# Nanobody substitutions against the ribosomal silencing factor RsfS

The target was RsfS from Chloroflexota, a member of a protein family that keeps ribosomal subunits from joining. The site spanned a strand-and-loop stretch and a neighbouring helical patch.

Target sequence: MNKLENSNSLDLSRRIVDIASDQKADDILLLDVRSQIYYTDFLVFFSMDTDRQINAVVRDIESQLKANGNTLYTKEGLAENGWVVMDFFDVIVHIFKPEVREIYQLEKFFEFGTELVRMI

Starting nanobody: QVQLQESGGGLVQAGGSLRLSCAASGSIDRILLMGWYRQAPGKLRELVAAILDTGITNYADSVKGRFTISRDNAKNTVYLQMNSLKAEDTAVYYCNALILQDGSLDSYWGQGTQVTVSS

Structure prediction before any mutation:
């Protein structure tokens, strides 16, 4: 079907991975969840050590994607709580401090997804 | 202010069953995740089972096939059906919820309920 083509949402998710990598994020995971869940196409997970790093990458992602015509739908959570979610409709970004990521193991809920990127 | 109230713990013989409940109350916009963690003396707190608002679940390997998590979104309540209980399941069980409120995504914990499995 048309979801096998390079899509705007796939390009968006790749851009987010690049921004996170440039900002020195750890454990970057991009999952393709198309046809497995209905509310999004891609999930991006990565870790940052500090509040400052989380806030910086959030601003960078939001700014670069807005300049490319992709408007953030919602942003939820606070860096000091160690978990921020950015929802771009077709791509949802989960940003964690490492200790919070280990507690919730959120990516284990989505092991049925296809790993497009895994960067340590 | 959000509160989690656990119930259903107790003493049970090995091979038996218990059903834990946890109700969330207070001003709540959305509950993204509810789940159960447990801690035995001298051990670290570990995930037992969790369920997302979408119904997707995650179980620890040690409880797969024996425990079932379920959720009633209308009541903001999560349940853990624990079957074929073993002595190794003895622990304090804590309810956890990840709750969106006023744009903030925060974790809330119950006070815990003791489950003791005797042989």
């Amino acid at each position: 079907m048309n979801k096998l083509e390079n899509s705007n949402s796939l390009d968006l998710s790749r851009r987010i991975v690049d921004i996170a990598s440039d900002q020195k994020a750890d454990d970057i995971l991009l999952l393709d969840v198309r046809s497995q869940i209905y509310y999004t196409d891609f999930l991006v997970f990565f870790s940052m050590d500090t509040d400052r790093q989380i806030n910086a990458v959030v601003r960078d992602i939001e700014s670069q994607l807005k300049a490319n015509g992709n408007t953030l739908y919602t942003k939820e959570g606070l860096a000091e709580n160690g978990w921020v979610v950015m929802d771009f409709f077709d791509v949802i970004v989960h940003i964690f401090k490492p200790e919070v990521r280990e507690i919730y193991q959120l990516e284990k809920f989505f092991e049925f997804g296809t790993e497009l990127v895994r960067m340590i | 202010q959000v509160q989690l109230q656990e119930s259903g713990g107790g003493l049970v013989q090995a091979g038996g069953s218990l059903r834990l409940s946890c109700a969330a109350s207070g001003s709540i916009d959305r509950i993204l995740l509810m789940g159960w963690y447990r801690q035995a003396p001298g051990k670290l707190r570990e995930l037992v089972a969790a369920i997302l608002d979408t119904g997707i679940t995650n179980y620890a390997d040690s409880v797969k096939g024996r425990f079932t998590i379920s959720r009633d979104n209308a009541k903001n309540t999560v349940y853990l059906q624990m079957n074929s209980l073993k002595a190794e399941d003895t622990a304090v069980y804590y309810c956890n919820a990840l709750i969106l409120q006023d744009g903030s995504l925060d974790s809330y914990w119950g006070q815990g309920t003791q489950v003791t499995v005797s042989s």

Numbering runs sequentially along each chain, without an antibody scheme. All structures and binding outcomes here were computed, not measured. Each design was built on and compared with the template, meaning the best design up to that point.

## I56V+N96S+L100Y

For binding, this set was predicted to be harmful. Binder I56 in CDR2 had rested against target F109, F110 and F112, while in CDR3, N96 had grazed target Y104 and L100 had touched target E76. The variant could not be docked reliably, so its new contacts were unknown.

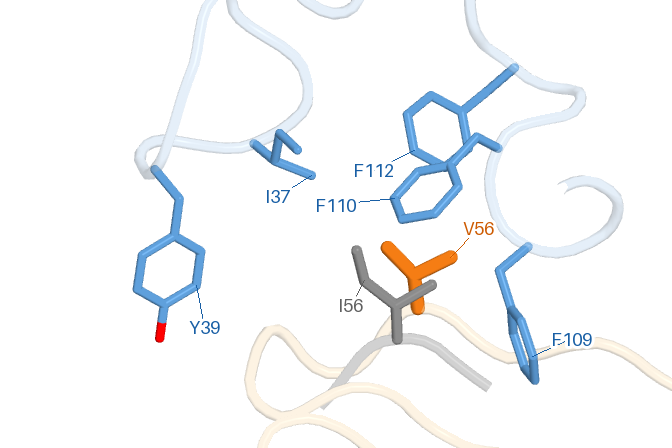
I56V by target F109, F110 and F112, with the old side chain gray, the new one orange and target residues blue. These views use one predicted model apiece and draw its polar contacts as dashes; the text counts only contacts that most of the models share.

## I56F+L105T

Upon I56F+L105T, the modelled complex formed about as readily. Binder F56 kept the phenylalanine contacts and also reached target I37, suggesting room for a ring. In CDR3, T105 traded leucine's contact with target G77 for a backbone hydrogen bond to target N81. Gains and losses elsewhere may have cancelled, and the template stayed.

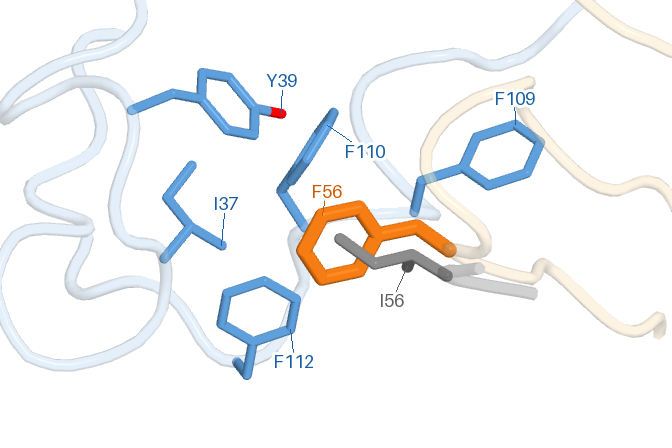
I56F with target I37, F109, F110 and F112.

## L33T+L100V

This variant was predicted to bind worse. Binder L33 in CDR1 had lain against target Y104 and F109, and binder L100 against target E76. No dependable pose emerged, though a small polar threonine would plausibly cover those rings poorly.

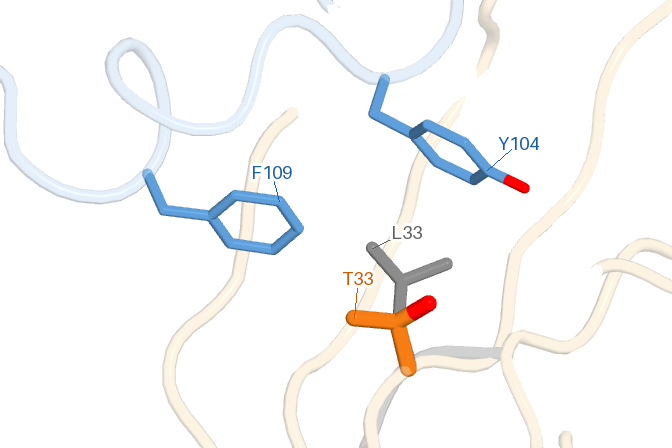
L33T beside target Y104 and F109.

## L98P+L100I+S104D

These CDR3 substitutions were predicted to be highly beneficial and became the template. Binder P98 still met target W83 and Y104, and I100 still met target E76. Where serine had only skimmed the surface, binder D104 lay against target L78 and hydrogen-bonded to target N81, as binder D106 had before. Binder L32 also reached target W83. Proline may have stiffened the loop, but no substitution was tested alone.

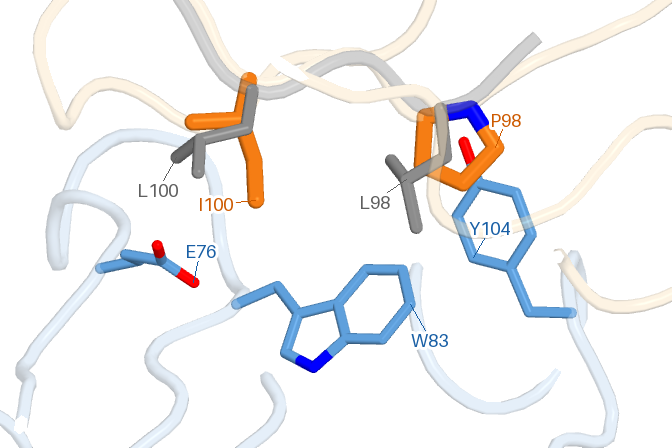
L98P and L100I with target E76, W83 and Y104.

## R30K+L32F+I100L+D104L

With these changes, the modelled complex formed less readily. In CDR1, K30 lost arginine's salt bridge to target E76, and F32 lost leucine's contact with target W83. Binder L100 still touched target E76, but L104, lacking a polar side chain, gave up the hydrogen bond to target N81. Binder G103 also lost its backbone bond to target G77.

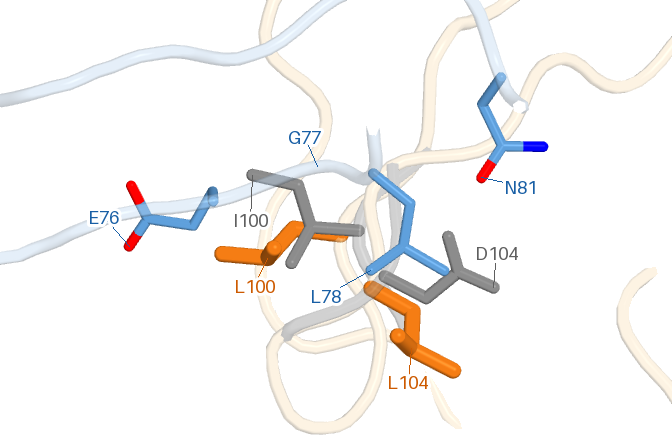
D104L and I100L with target E76, G77, L78 and N81.

## N58Y+N96Y+A97V

This variant was expected to bind far worse. Binder N58 in CDR2 had sat against target K108 and F109, while binder N96 had hydrogen-bonded to target Y104 and A97 had brushed it. The tyrosines may have crowded the interface, but there was no trustworthy structure to check.

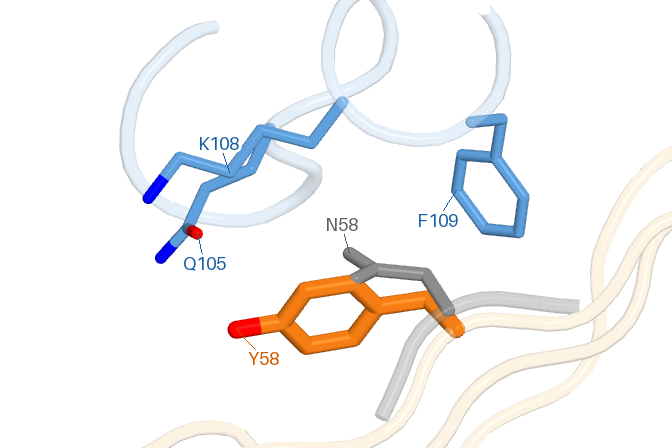
N58Y, overlaid on the template's pose, with target Q105, K108 and F109.

## P98A+I100T

This pair was predicted to be beneficial and was carried forward. Binder A98 kept target W83 and Y104, and T100 kept target E76, so the contacts did not explain the gain. Proline was evidently not essential.

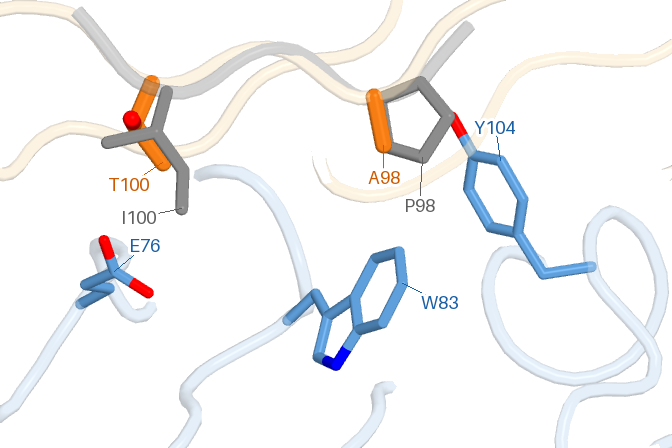
P98A and I100T with target E76, W83 and Y104.

## I56V+G103D+L105S

Upon these substitutions, the modelled complex formed far less readily. Binder I56 had covered the target's phenylalanines, G103 had bonded to the backbone of target G77, and L105 had leaned on target W83. No reliable pose was found. Shrinking two hydrophobic side chains was a possible cause.

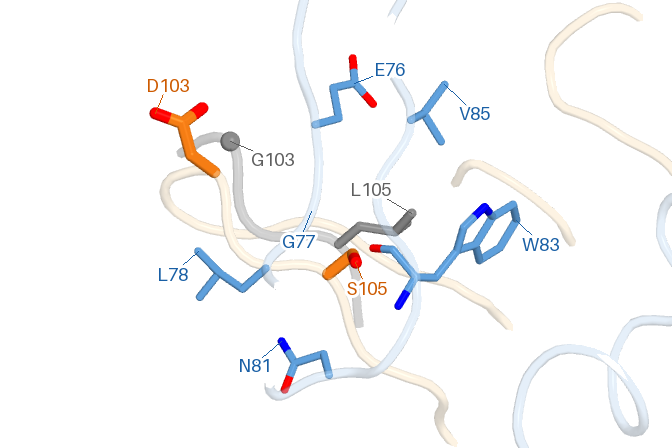
L105S and G103D with target E76, G77, N81 and W83.

## A97V+T100I+G103D+S107M

This variant was predicted to bind better, and it became the template. In CDR3, M107 exchanged serine's hydrogen bond to target Y104 for contact with target N81, W83 and Y104. A flexible, nonpolar chain suits such rings and may have driven the gain. Binder V97 only brushed target Y104, and I100 stayed against target E76. Binder D103 kept the backbone bond to target G77, despite bringing its negative charge near E76. A97V and G103D had both appeared in poorer designs, so neither was ruinous in every setting.

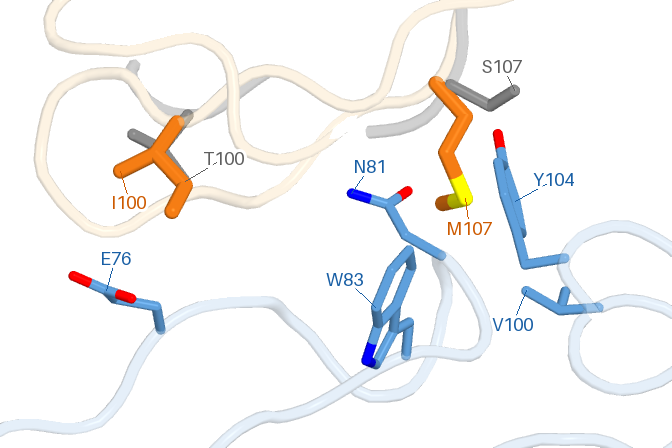
S107M and T100I with target E76, N81, W83 and Y104.

## L33Y+I100N

For predicted binding, this pair was inconsequential and was not kept. Binder Y33 covered target Y104 and F109 as leucine had. Binder N100 replaced packing against target E76 with a hydrogen bond, and binder D103 no longer lay near that charge.

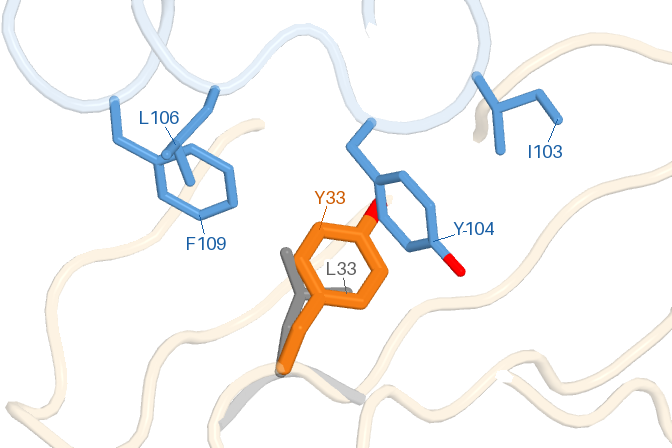
L33Y with target Y104 and F109.

## R30K+A50M+T54S

Here the modelled complex formed far less readily. Binder K30 again lost the salt bridge to target E76. In CDR2, S54 lacked threonine's methyl and scarcely met target Y39, while M50 reached beyond target F109 to Y104. Binder L33 lost target F109 and binder N58 lost target K108, suggesting that methionine displaced its neighbours.

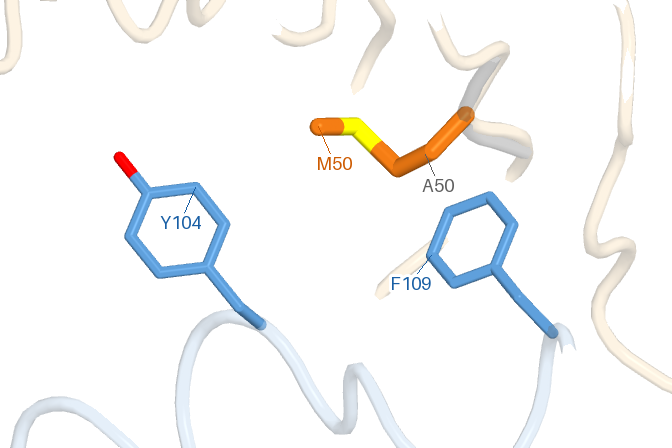
A50M with target Y104 and F109.

## L32S+A50H+L52K+T54A

This variant was computed to bind much worse. Binder L32 had contacted target W83, A50 target F109, and T54 target Y39. Binder L52 in CDR2 had nestled among target L106, F109 and F110, where burying a lysine would likely be costly. No convincing complex was obtained.

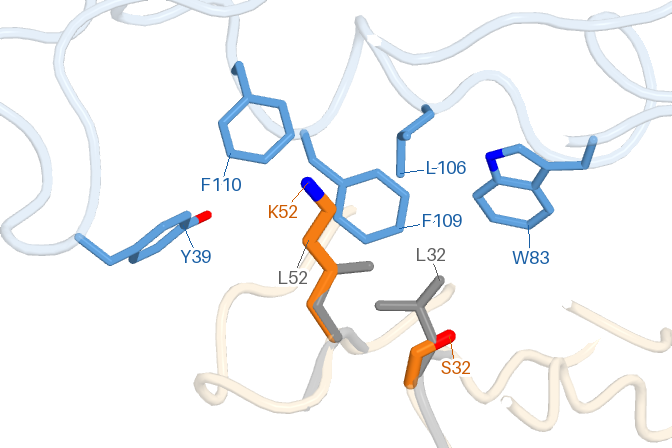
L52K and L32S, overlaid on the template's pose, with target W83, L106, F109 and F110.

## R30V+L52W

For binding, this pair was predicted to be very harmful. Valine could not replace binder R30's salt bridge to target E76, and tryptophan may have overfilled the space by target L106, F109 and F110. The pose was too uncertain to tell.

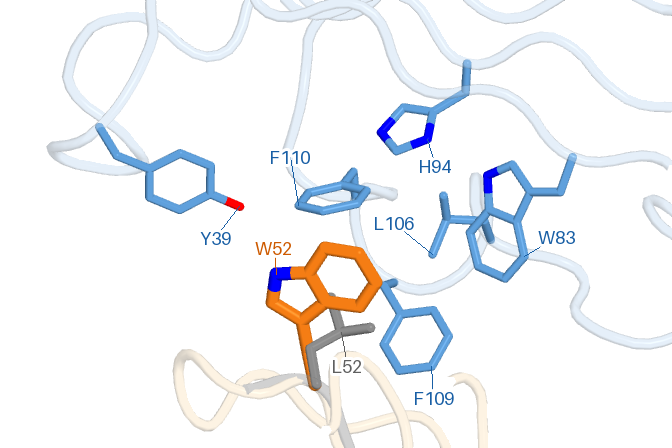
L52W, overlaid on the template's pose, with target L106, F109 and F110.

## L32R+L33I+T57A+L105W

Upon these substitutions, the modelled complex formed far less readily. Binder R32 kept target W83 and added a salt bridge to target E76. Binder W105 spread from target N81 and W83 to V100 and Y104, while position 57 in CDR2 remained peripheral. However, binder I33 traded target F109 for W83, and binder L52, I56 and A98 lost target L106, F110 and W83, respectively. The new contacts apparently did not repay the loosened hydrophobic core.

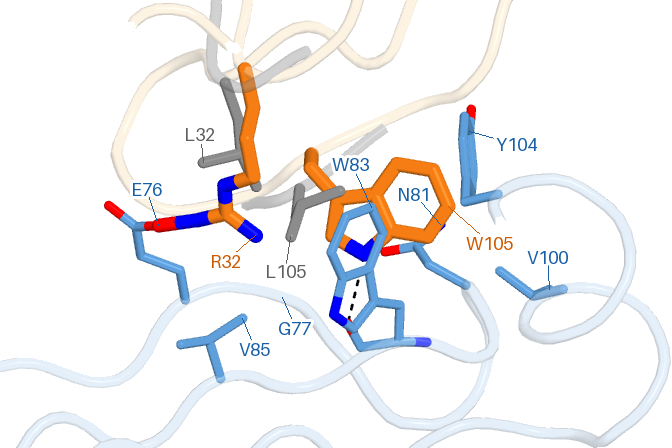
L105W and L32R with target E76, N81, W83, V100 and Y104.

## L33A+T57D

This variant was expected to bind far worse. Binder A33, presumably too short, lost target Y104 and F109, and binder I56 lost target F112. Binder D57, like threonine, only grazed target F109.

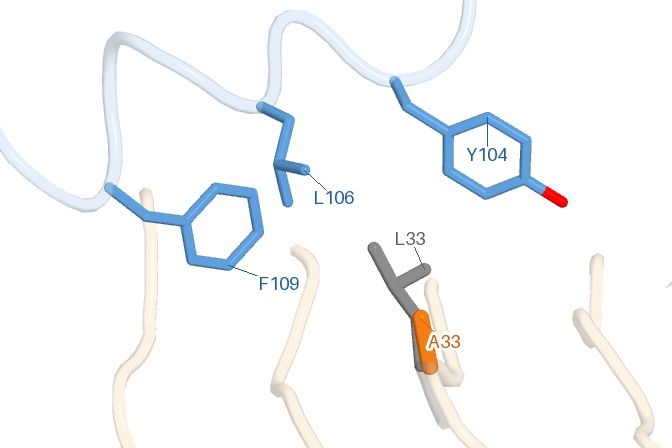
L33A with target Y104, L106 and F109.

## T57D+L105V

This pair was predicted to be harmful. Binder V105 kept target W83 and the backbone bond to target N81, adding target E76 and G77, while D57 stayed peripheral. These contacts did not explain the decline. The milder loss than with L33A+T57D hinted that L33A had mattered.

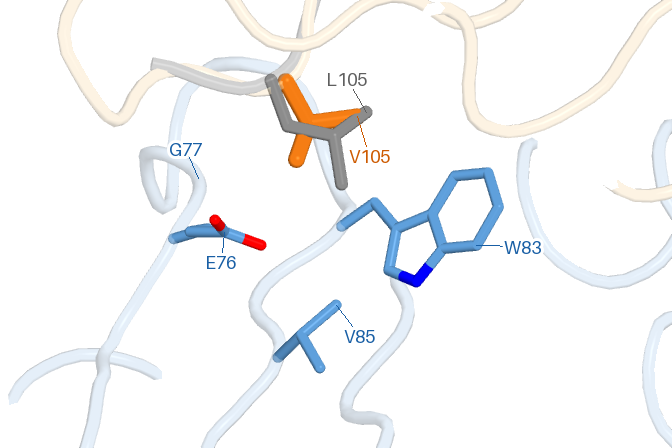
L105V with target E76, G77 and W83.

## L52Y+I56L+I100R

With these changes, the modelled complex formed far less readily. Binder L52 and I56 had together covered target L106, F109, F110 and F112. Arginine in place of binder I100 might have paired with target E76, but no credible pose showed it. Reshaping the CDR2 surface may have spoiled the fit.

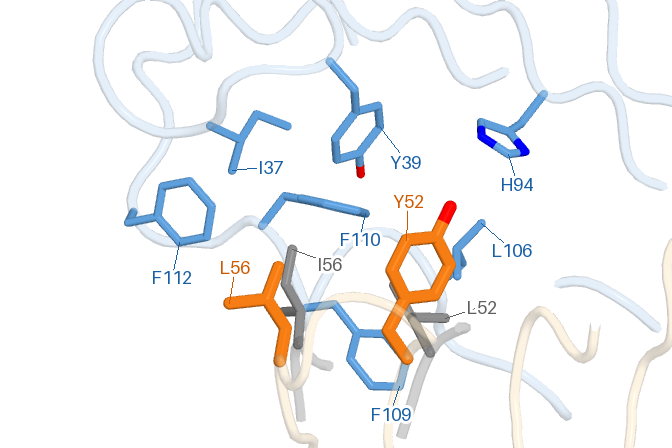
L52Y and I56L, overlaid on the template's pose, with target L106, F109, F110 and F112.

## What the target wants

The best design carried A97V+L98A+L100I+G103D+S104D+S107M, all in CDR3. It had a confidently modelled interface and was predicted to bind far better than the start.

Final nanobody: QVQLQESGGGLVQAGGSLRLSCAASGSIDRILLMGWYRQAPGKLRELVAAILDTGITNYADSVKGRFTISRDNAKNTVYLQMNSLKAEDTAVYYCNVAIIQDDDLDMYWGQGTQVTVSS

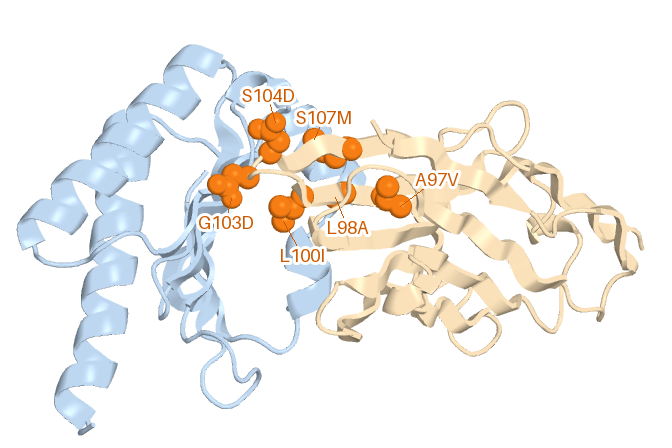
The final complex, with the target pale blue, the binder pale orange and side chains that differ from the start as orange spheres.

The predictions favored hydrophobic cover for the target's helical patch around Y104, L106, F109 and F110. That meant leucine or tyrosine at binder 33, a small alanine at 50, leucine at 52, and isoleucine or phenylalanine at 56. Binder T54 and N58 lined its edges, N96 hydrogen-bonded to target Y104, and framework Y37 and W109 met target I103.

Around target W83, they favored nonpolar binder residues: L32, A98, L105 and M107. The polar rim suited binder R30 against target E76, with I100 or N100 alongside. It also suited backbone bonds from binder 103 and 105 to target G77 and N81, with D104 against target L78 and D106 bonded to target N81.

The predictions argued against replacing binder R30 or L32, shrinking L33 or I56, enlarging A50, or putting charge or a large ring at 52. Because substitutions always came in groups, these preferences remain inferences.